User: Which surface of the bacterial ethyl tert-butyl ether degradation protein EthD does this minibinder cover?

Target: MPMTLQVLYPTEGGTSFDYAYYTGKHMEIVTEHMSAHFDSVLVTRGLAGGPDTPPGFHAVATFTFADQAALDACLAAAGPAVGDIPNFYSGQPQMLIGEQIG

Starting binder: SSEGEEAIERAIEEIEKDPDKIYEYAMEFFEKLRDSEGLSRREKYYLAFRFMVKLSRVVKKNGKDIEKYPDLFAVLLR

The two are predicted to dock like this:
């Protein structure tokens, strides 16, 4: 069963997000420690959440995995990437574990 | 759960009061989380993720290096 991990970075509370660090150094750390385990990663910048409303999220990362075992192995290796989050994001990120349904 | 979030808050408070023992407190938290029988594996991942981010902020605030904690998530799978 294909699985997903999403990491969401809310804008709520006036949080800050360093996009250059995120797409550069942070993604290097993600690649170094986690890429053996995920099939793909897509990172997106939030642009809108409604008319004239700032987006609800600065960014969303979506990782895909072949199965639960791959997701488990990826999370086991994720410490350096998770620990790096304060270097680019001032809030508390959200995590969503999912399974493919489409 | 609110109980899991309270445990995170207590652990972070203890660490902030005694930052010389950050590793000891962090390992204790992950071991207790691993051994919890009332939480699913996915709930443990959620709490571990939230704790690790908060822990990393405390580590950075105290001038320490979070790179010494790469195996903390791995504890949950043992």
């Amino acid at each position: 069963m294909p699985m997903t991990l999403q990491v969401l970075y809310p804008t709520e509370g006036g949080t800050s997000f360093d996009y250059a660090y995120y797409t550069g150094k942070h993604m290097e750390i993600v690649t170094e420690h986690m890429s053996a385990h995920f099939d793909s990663v897509l990172v997106t910048r939030g642009l809108a959440g409604g008319p004239d409303t700032p987006p609800g999220f600065h960014a969303v990362a979506t990782f895909t995995f072949a199965d639960q075992a791959a997701l488990d192995a990826c999370l086991a290796a994720a410490g350096p990437a998770v620990g790096d989050i304060p270097n680019f994001y001032s809030g508390q990120p959200q995590m969503l574990i999912g399974e493919q349904i489409g | 759960s609110s109980e899991g979030e309270e445990a995170i808050e207590r652990a972070i408070e203890e660490i902030e009061k005694d930052p010389d023992k950050i590793y000891e407190y962090a390992m204790e938290f992950f071991e207790k989380l691993r051994d919890s029988e009332g939480l699913s594996r996915r709930e443990k991942y959620y709490l571990a993720f939230r704790f690790m981010v908060k822990l990393s902020r405390v580590v950075k605030k105290n001038g320490k290096d979070i790179e010494k904690y790469p195996d903390l998530f791995a504890v949950l799978l043992r």

Reply: The binder's third and fourth helices cover a helical stretch of EthD and the adjoining loop and strand. Target L75, V82, I85, P93 and M95 form a hydrophobic patch, bordered by polar Q68, D72, N87 and Q92. All structures and binding outcomes here are computed, not measured.

User: What does Y45L+Y69F do to the binder?

Reply: Y45 hydrogen-bonds to target D72 and touches L75 and I97; binder Y69 has no steady contact. Predicted binding is reduced. Leucine keeps only target L75, suggesting that tyrosine's reach and hydroxyl matter.

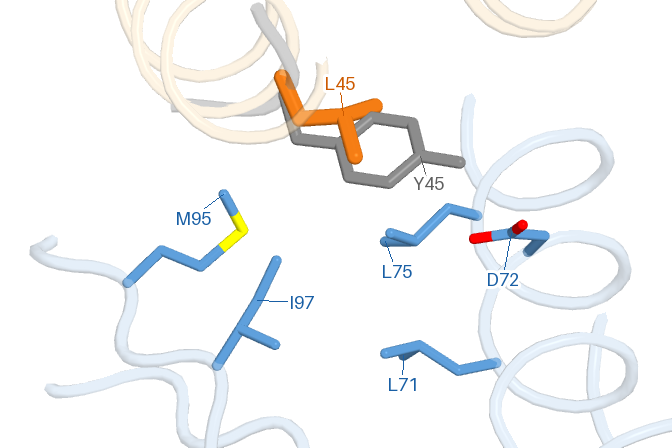
Y45L near target D72, L75 and I97, with the old side chain gray, the new orange and target residues blue. The close-ups each come from a single predicted structure, whose polar contacts are dashed; the text counts only contacts that most of the models share.

User: And R50V+S56A?

Reply: R50 rests against target Q92, and S56 against target G83 and P86. Predicted binding is essentially unchanged. Valine only grazes Q92, while alanine keeps serine's contacts, so the hydroxyl seems dispensable.

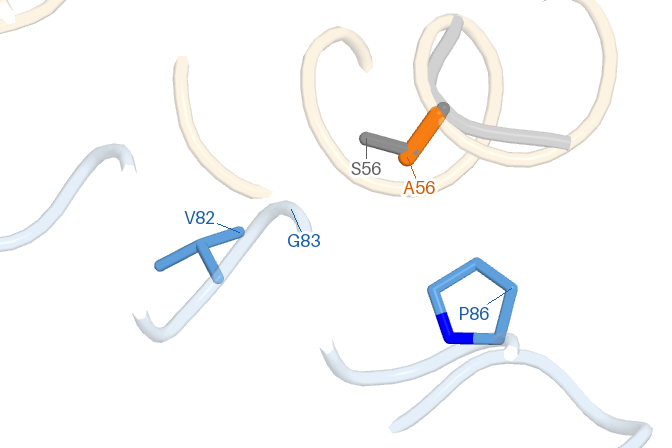
S56A beside target G83 and P86.

User: What about F49N+R57H+I66N?

Reply: F49 lies on target V82, I85, P93 and M95. R57 touches target P86 and S90 and hydrogen-bonds to the Y89 and G91 backbone; I66 meets target G83. The modelled interaction gets much weaker. N49 retains only target M95, histidine loses the Y89 bond, and N66 skims G83. A polar group on the hydrophobic patch probably contributes.

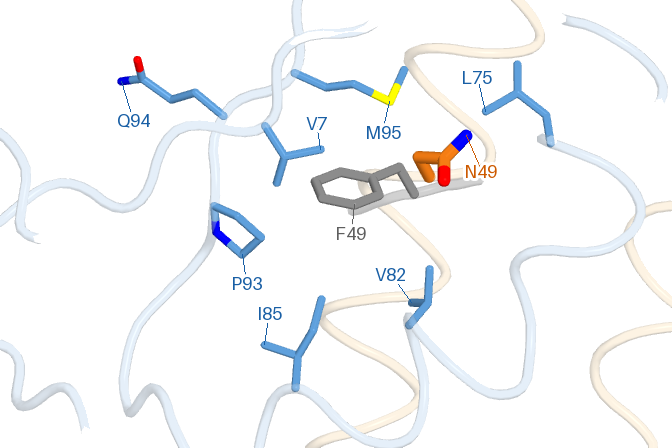
F49N among target V82, I85, P93 and M95.

User: How does R57Y+P70M fare?

Reply: R57 bonds to the target loop, and P70, on the fourth helix, touches target P80. Predicted binding is reduced. Tyrosine keeps the backbone bonds but loses target S90, and methionine adds G79. Binder F49 and M52 also lose contacts, perhaps reflecting poorer seating.

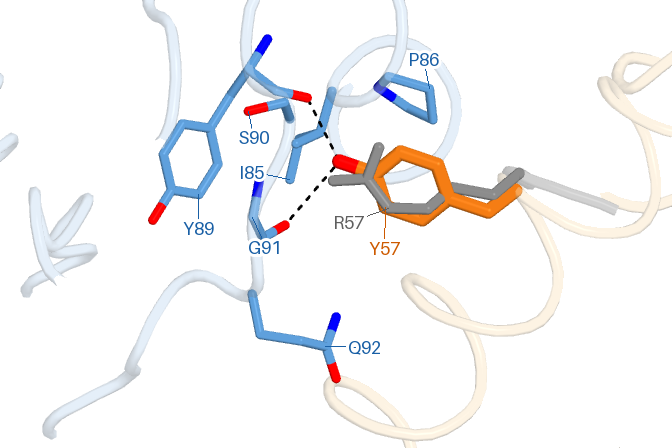
R57Y beside target P86, Y89 and G91.

User: R41G+V53M?

Reply: R41 forms a salt bridge with target D72, and V53 sits against target Q92 and P93. Predicted binding is sharply reduced. The bridge disappears, and methionine reaches target V82 and I85, possibly crowding binder F49, which loses I85.

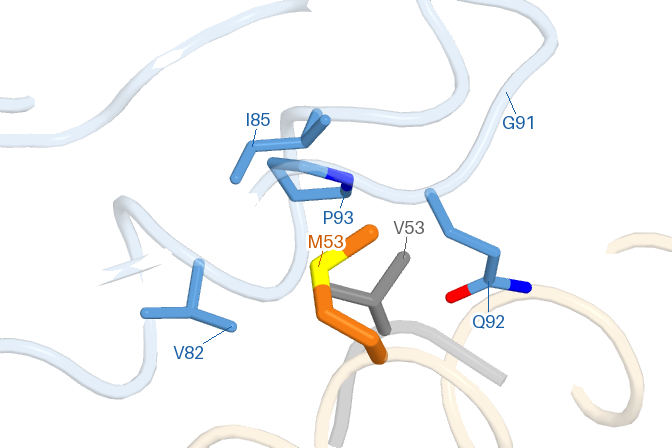
V53M near target V82, I85 and P93.

User: What happens with F49M+L77R?

Reply: F49 covers the hydrophobic patch, while L77 touches target D72 and A76. The modelled interaction weakens. Methionine misses I85 and arginine keeps only A76. Binder R41 and Y45 lose their bonds to D72, so the cost may be both polar and hydrophobic.

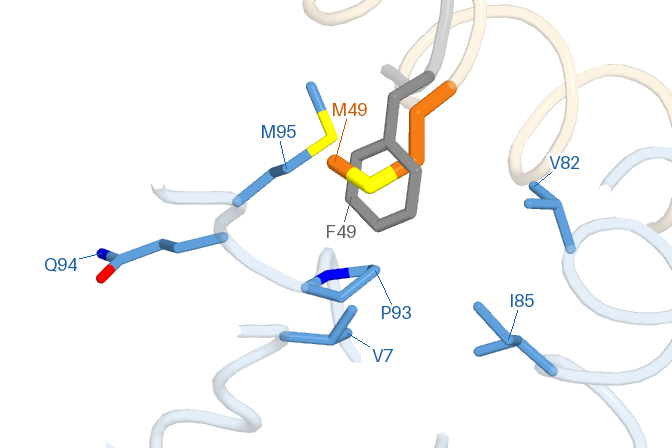
F49M facing target V82, I85, P93 and M95.

User: And S56A+P70V?

Reply: S56 contacts target G83 and P86, and P70 contacts target P80. Predicted binding is improved, making this candidate the current lead. Alanine preserves its contacts and valine adds target G79. Since S56A appeared in a neutral pair, valine's fit may be what helps, though neither mutation is isolated.

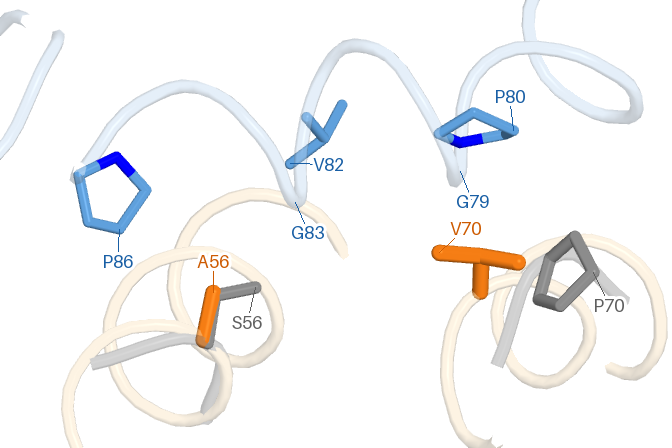
S56A and P70V along target G79, P80, G83 and P86.

User: What does R42Y+R50T do on that background?

Reply: R42 hydrogen-bonds to target Q68 and touches I97; R50 meets target Q92. The modelled interaction gets stronger, and both mutations join the current lead. Tyrosine keeps arginine's contacts and also lies against Q68, while threonine hardly reaches Q92. The ring's added packing is a plausible contributor.

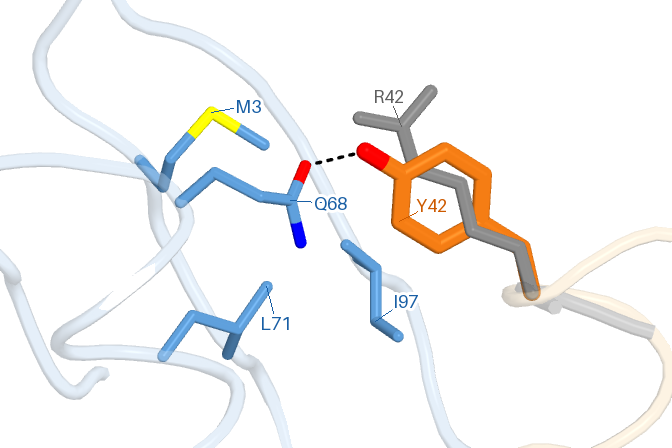
R42Y beside target Q68 and I97.

User: How about R57F+L77M?

Reply: R57 still bonds to the target loop's backbone, and L77 now touches only target A76. Predicted binding stays about level, so neither is kept. Phenylalanine holds target P86 and S90 without hydrogen bonds, and methionine adds D72. Those bonds may be dispensable, or their loss offset.

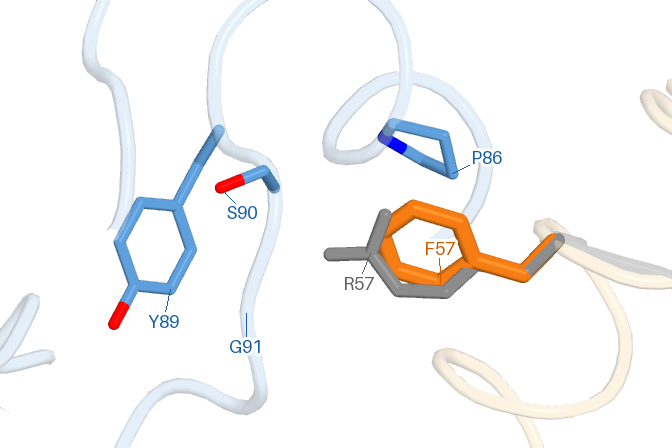
R57F near target P86 and S90.

User: Y45V+K60W+V70Y?

Reply: Y45 bonds to target D72, K60 to target N87 and the P86 backbone, and V70 covers target G79 and P80. This candidate has reduced predicted binding. Valine loses the D72 bond, tryptophan trades lysine's bonds for one to the G83 backbone, and Y70 keeps the same partners. The lost polar contacts may be responsible.

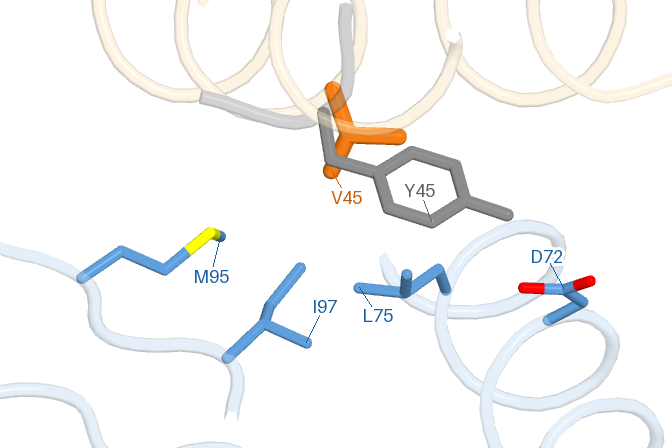
Y45V near target D72, L75 and M95.

User: What about R57F+K68D+L76V?

Reply: R57 engages the target loop, whereas binder K68 and L76 make no steady contact. Predicted binding improves, and the current lead takes all three. F57 rests on target P86 and S90, D68 and V76 stay off the interface, and binder F73 gains target A78 and V82. R57F was in a neutral pair earlier, so an indirect adjustment of the fourth helix is possible, but the contacts do not settle the cause.

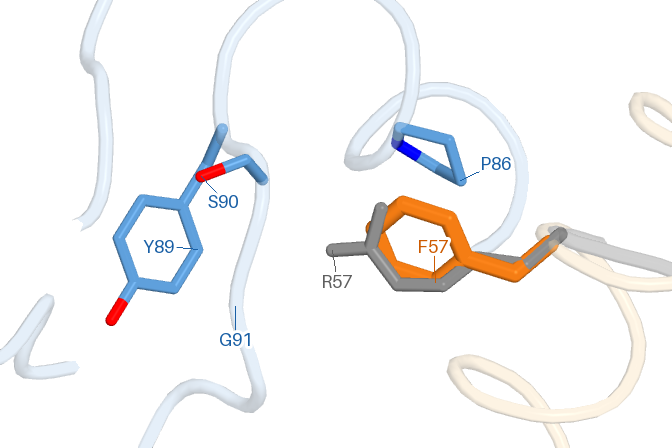
R57F alongside target P86, Y89, S90 and G91.

User: And V53M+K54Q?

Reply: V53 fits against target I85, Q92 and P93, and K54 touches that same Q92. The modelled interaction becomes far weaker. Methionine shifts from Q92 to P86, glutamine scarcely reaches Q92, and binder T50 loses its backbone bond there. Position 53 may lack room for a longer side chain.

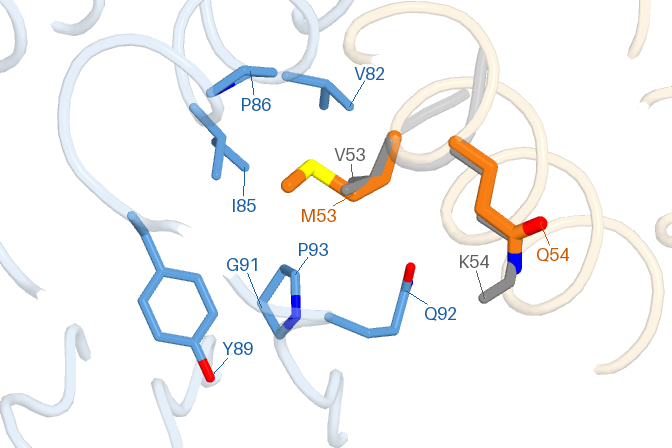
V53M and K54Q near target I85, P86, Q92 and P93.

User: What follows from F49L+K54S+V70L?

Reply: F49 spans the hydrophobic patch, K54 meets target Q92, and V70 meets target G79 and P80. Predicted binding falls steeply. Serine hydrogen-bonds to Q92 and L70 keeps valine's partners, but L49 touches only target L75 and M95. Binder F73 loses contacts too. Hydrophobicity without the ring's shape seems insufficient at 49.

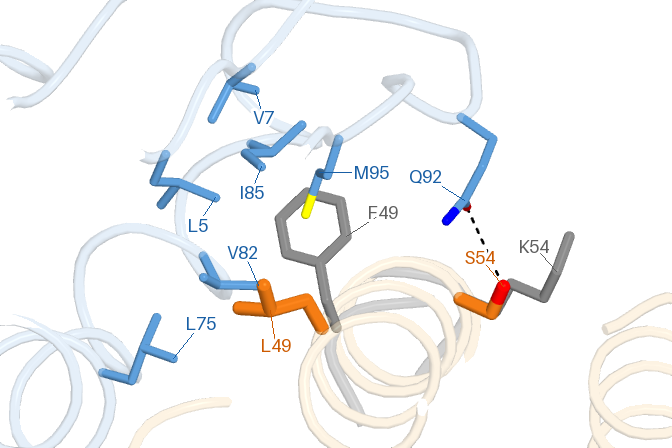
F49L and K54S with target L75, V82, Q92 and M95.

User: K61E+F73L?

Reply: K61 has no steady partner, while F73 lies across target L75, A78, G79 and V82. Predicted binding is effectively unchanged, and the current lead stays. Leucine retains A78 and G79, which apparently suffices here.

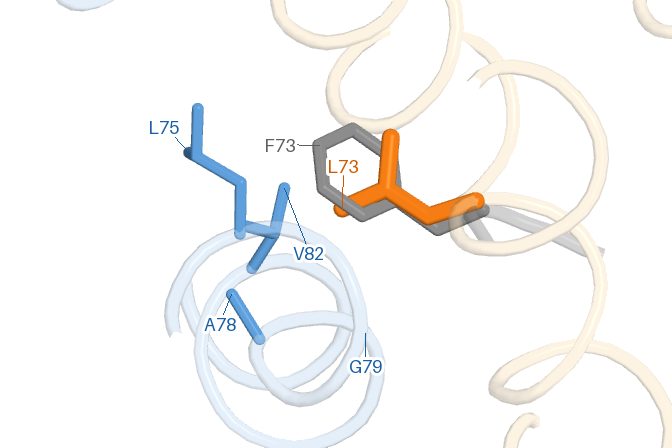
F73L beside target L75, A78, G79 and V82.

User: How does M52Q+V53F+F73I compare?

Reply: M52 touches target V82, V53 sits by target I85, Q92 and P93, and F73 covers the target's helical stretch. The modelled interaction is much weaker. Glutamine keeps V82, but isoleucine makes only glancing contact. F53 reaches target V82, I85 and P93 while binder F49 loses the latter two, again suggesting crowding.

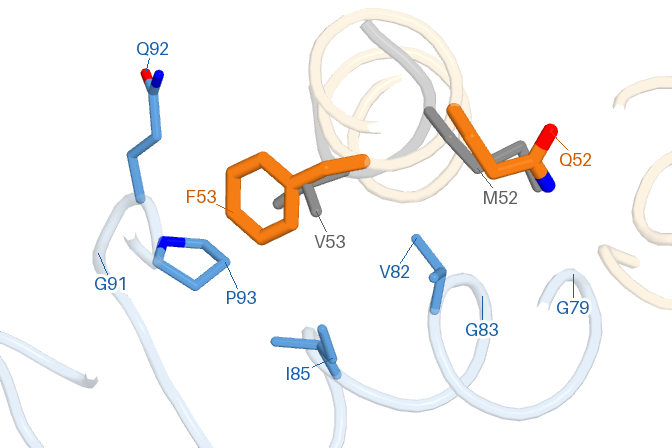
V53F and M52Q near target V82, I85 and P93.

User: And Y45E+F49I+L77N?

Reply: Y45 bonds to target D72, F49 fills the patch, and L77 touches target D72, L75 and A76. Predicted binding is reduced. Glutamate keeps only L75, isoleucine loses I85 and P93, and asparagine keeps only A76. Thinner packing and a negative charge near D72 could both hurt.

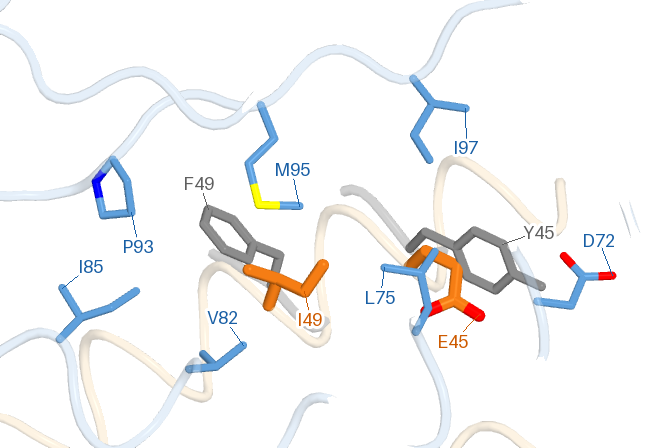
F49I and Y45E with target D72, L75, V82 and M95.

User: What about T50Q+L77N?

Reply: T50's backbone bonds to target Q92, and L77 rests on target D72, L75 and A76. There is no appreciable change in predicted binding, so neither is adopted. Glutamine adds a side-chain bond to Q92, and asparagine bonds to the D72 backbone. These bonds may merely repay the cost of displacing water.

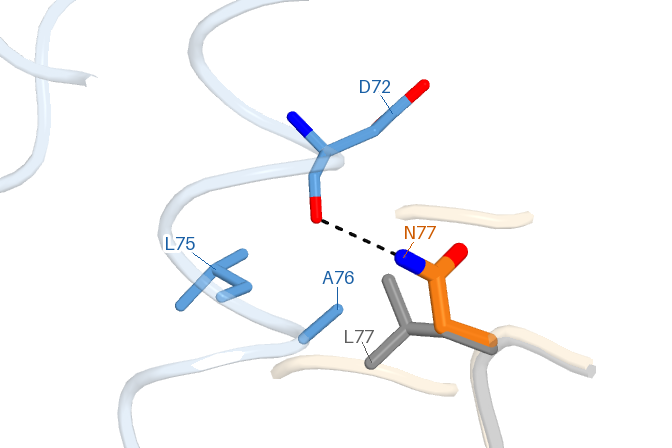
L77N beside target D72, L75 and A76.

User: Which candidate is best overall?

Reply: It carries R42Y+R50T+S56A+R57F+K68D+P70V+L76V, with a confidently modelled interface and predicted binding greatly improved over the start.

Its sequence: SSEGEEAIERAIEEIEKDPDKIYEYAMEFFEKLRDSEGLSRYEKYYLAFTFMVKLAFVVKKNGKDIEDYVDLFAVVLR

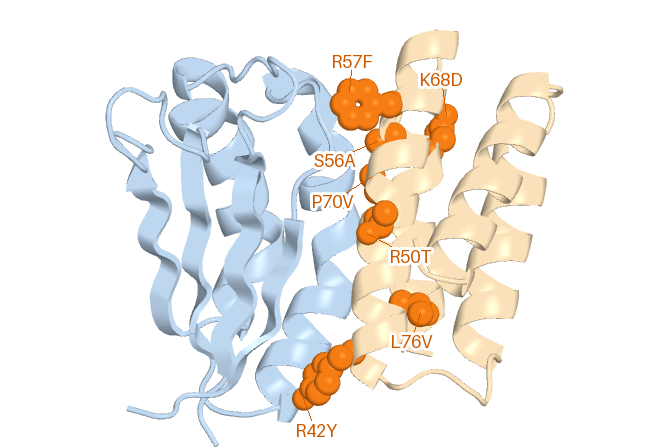
The final complex, with the target pale blue, the binder pale orange and mutated side chains as orange spheres.

User: What does this target want from a binder?

Reply: The mutations came in groups, so individual preferences are inferences. The predictions favor binder F49 on the hydrophobic patch, a compact V53 beside it, and Y45 bonding to target D72. Around that core, the best candidate keeps R41 and K60 as polar partners for target D72 and N87, sets aromatic Y42 and F57 against target Q68 and P86, and places small A56 and V70 against the target's glycines and prolines. Binder positions 50, 73 and 77 tolerate some variation, though extra hydrogen bonds at 50 and 77 bring no evident gain. The predictions disfavor enlarging position 53 or removing the aromatic rings at 45 and 49.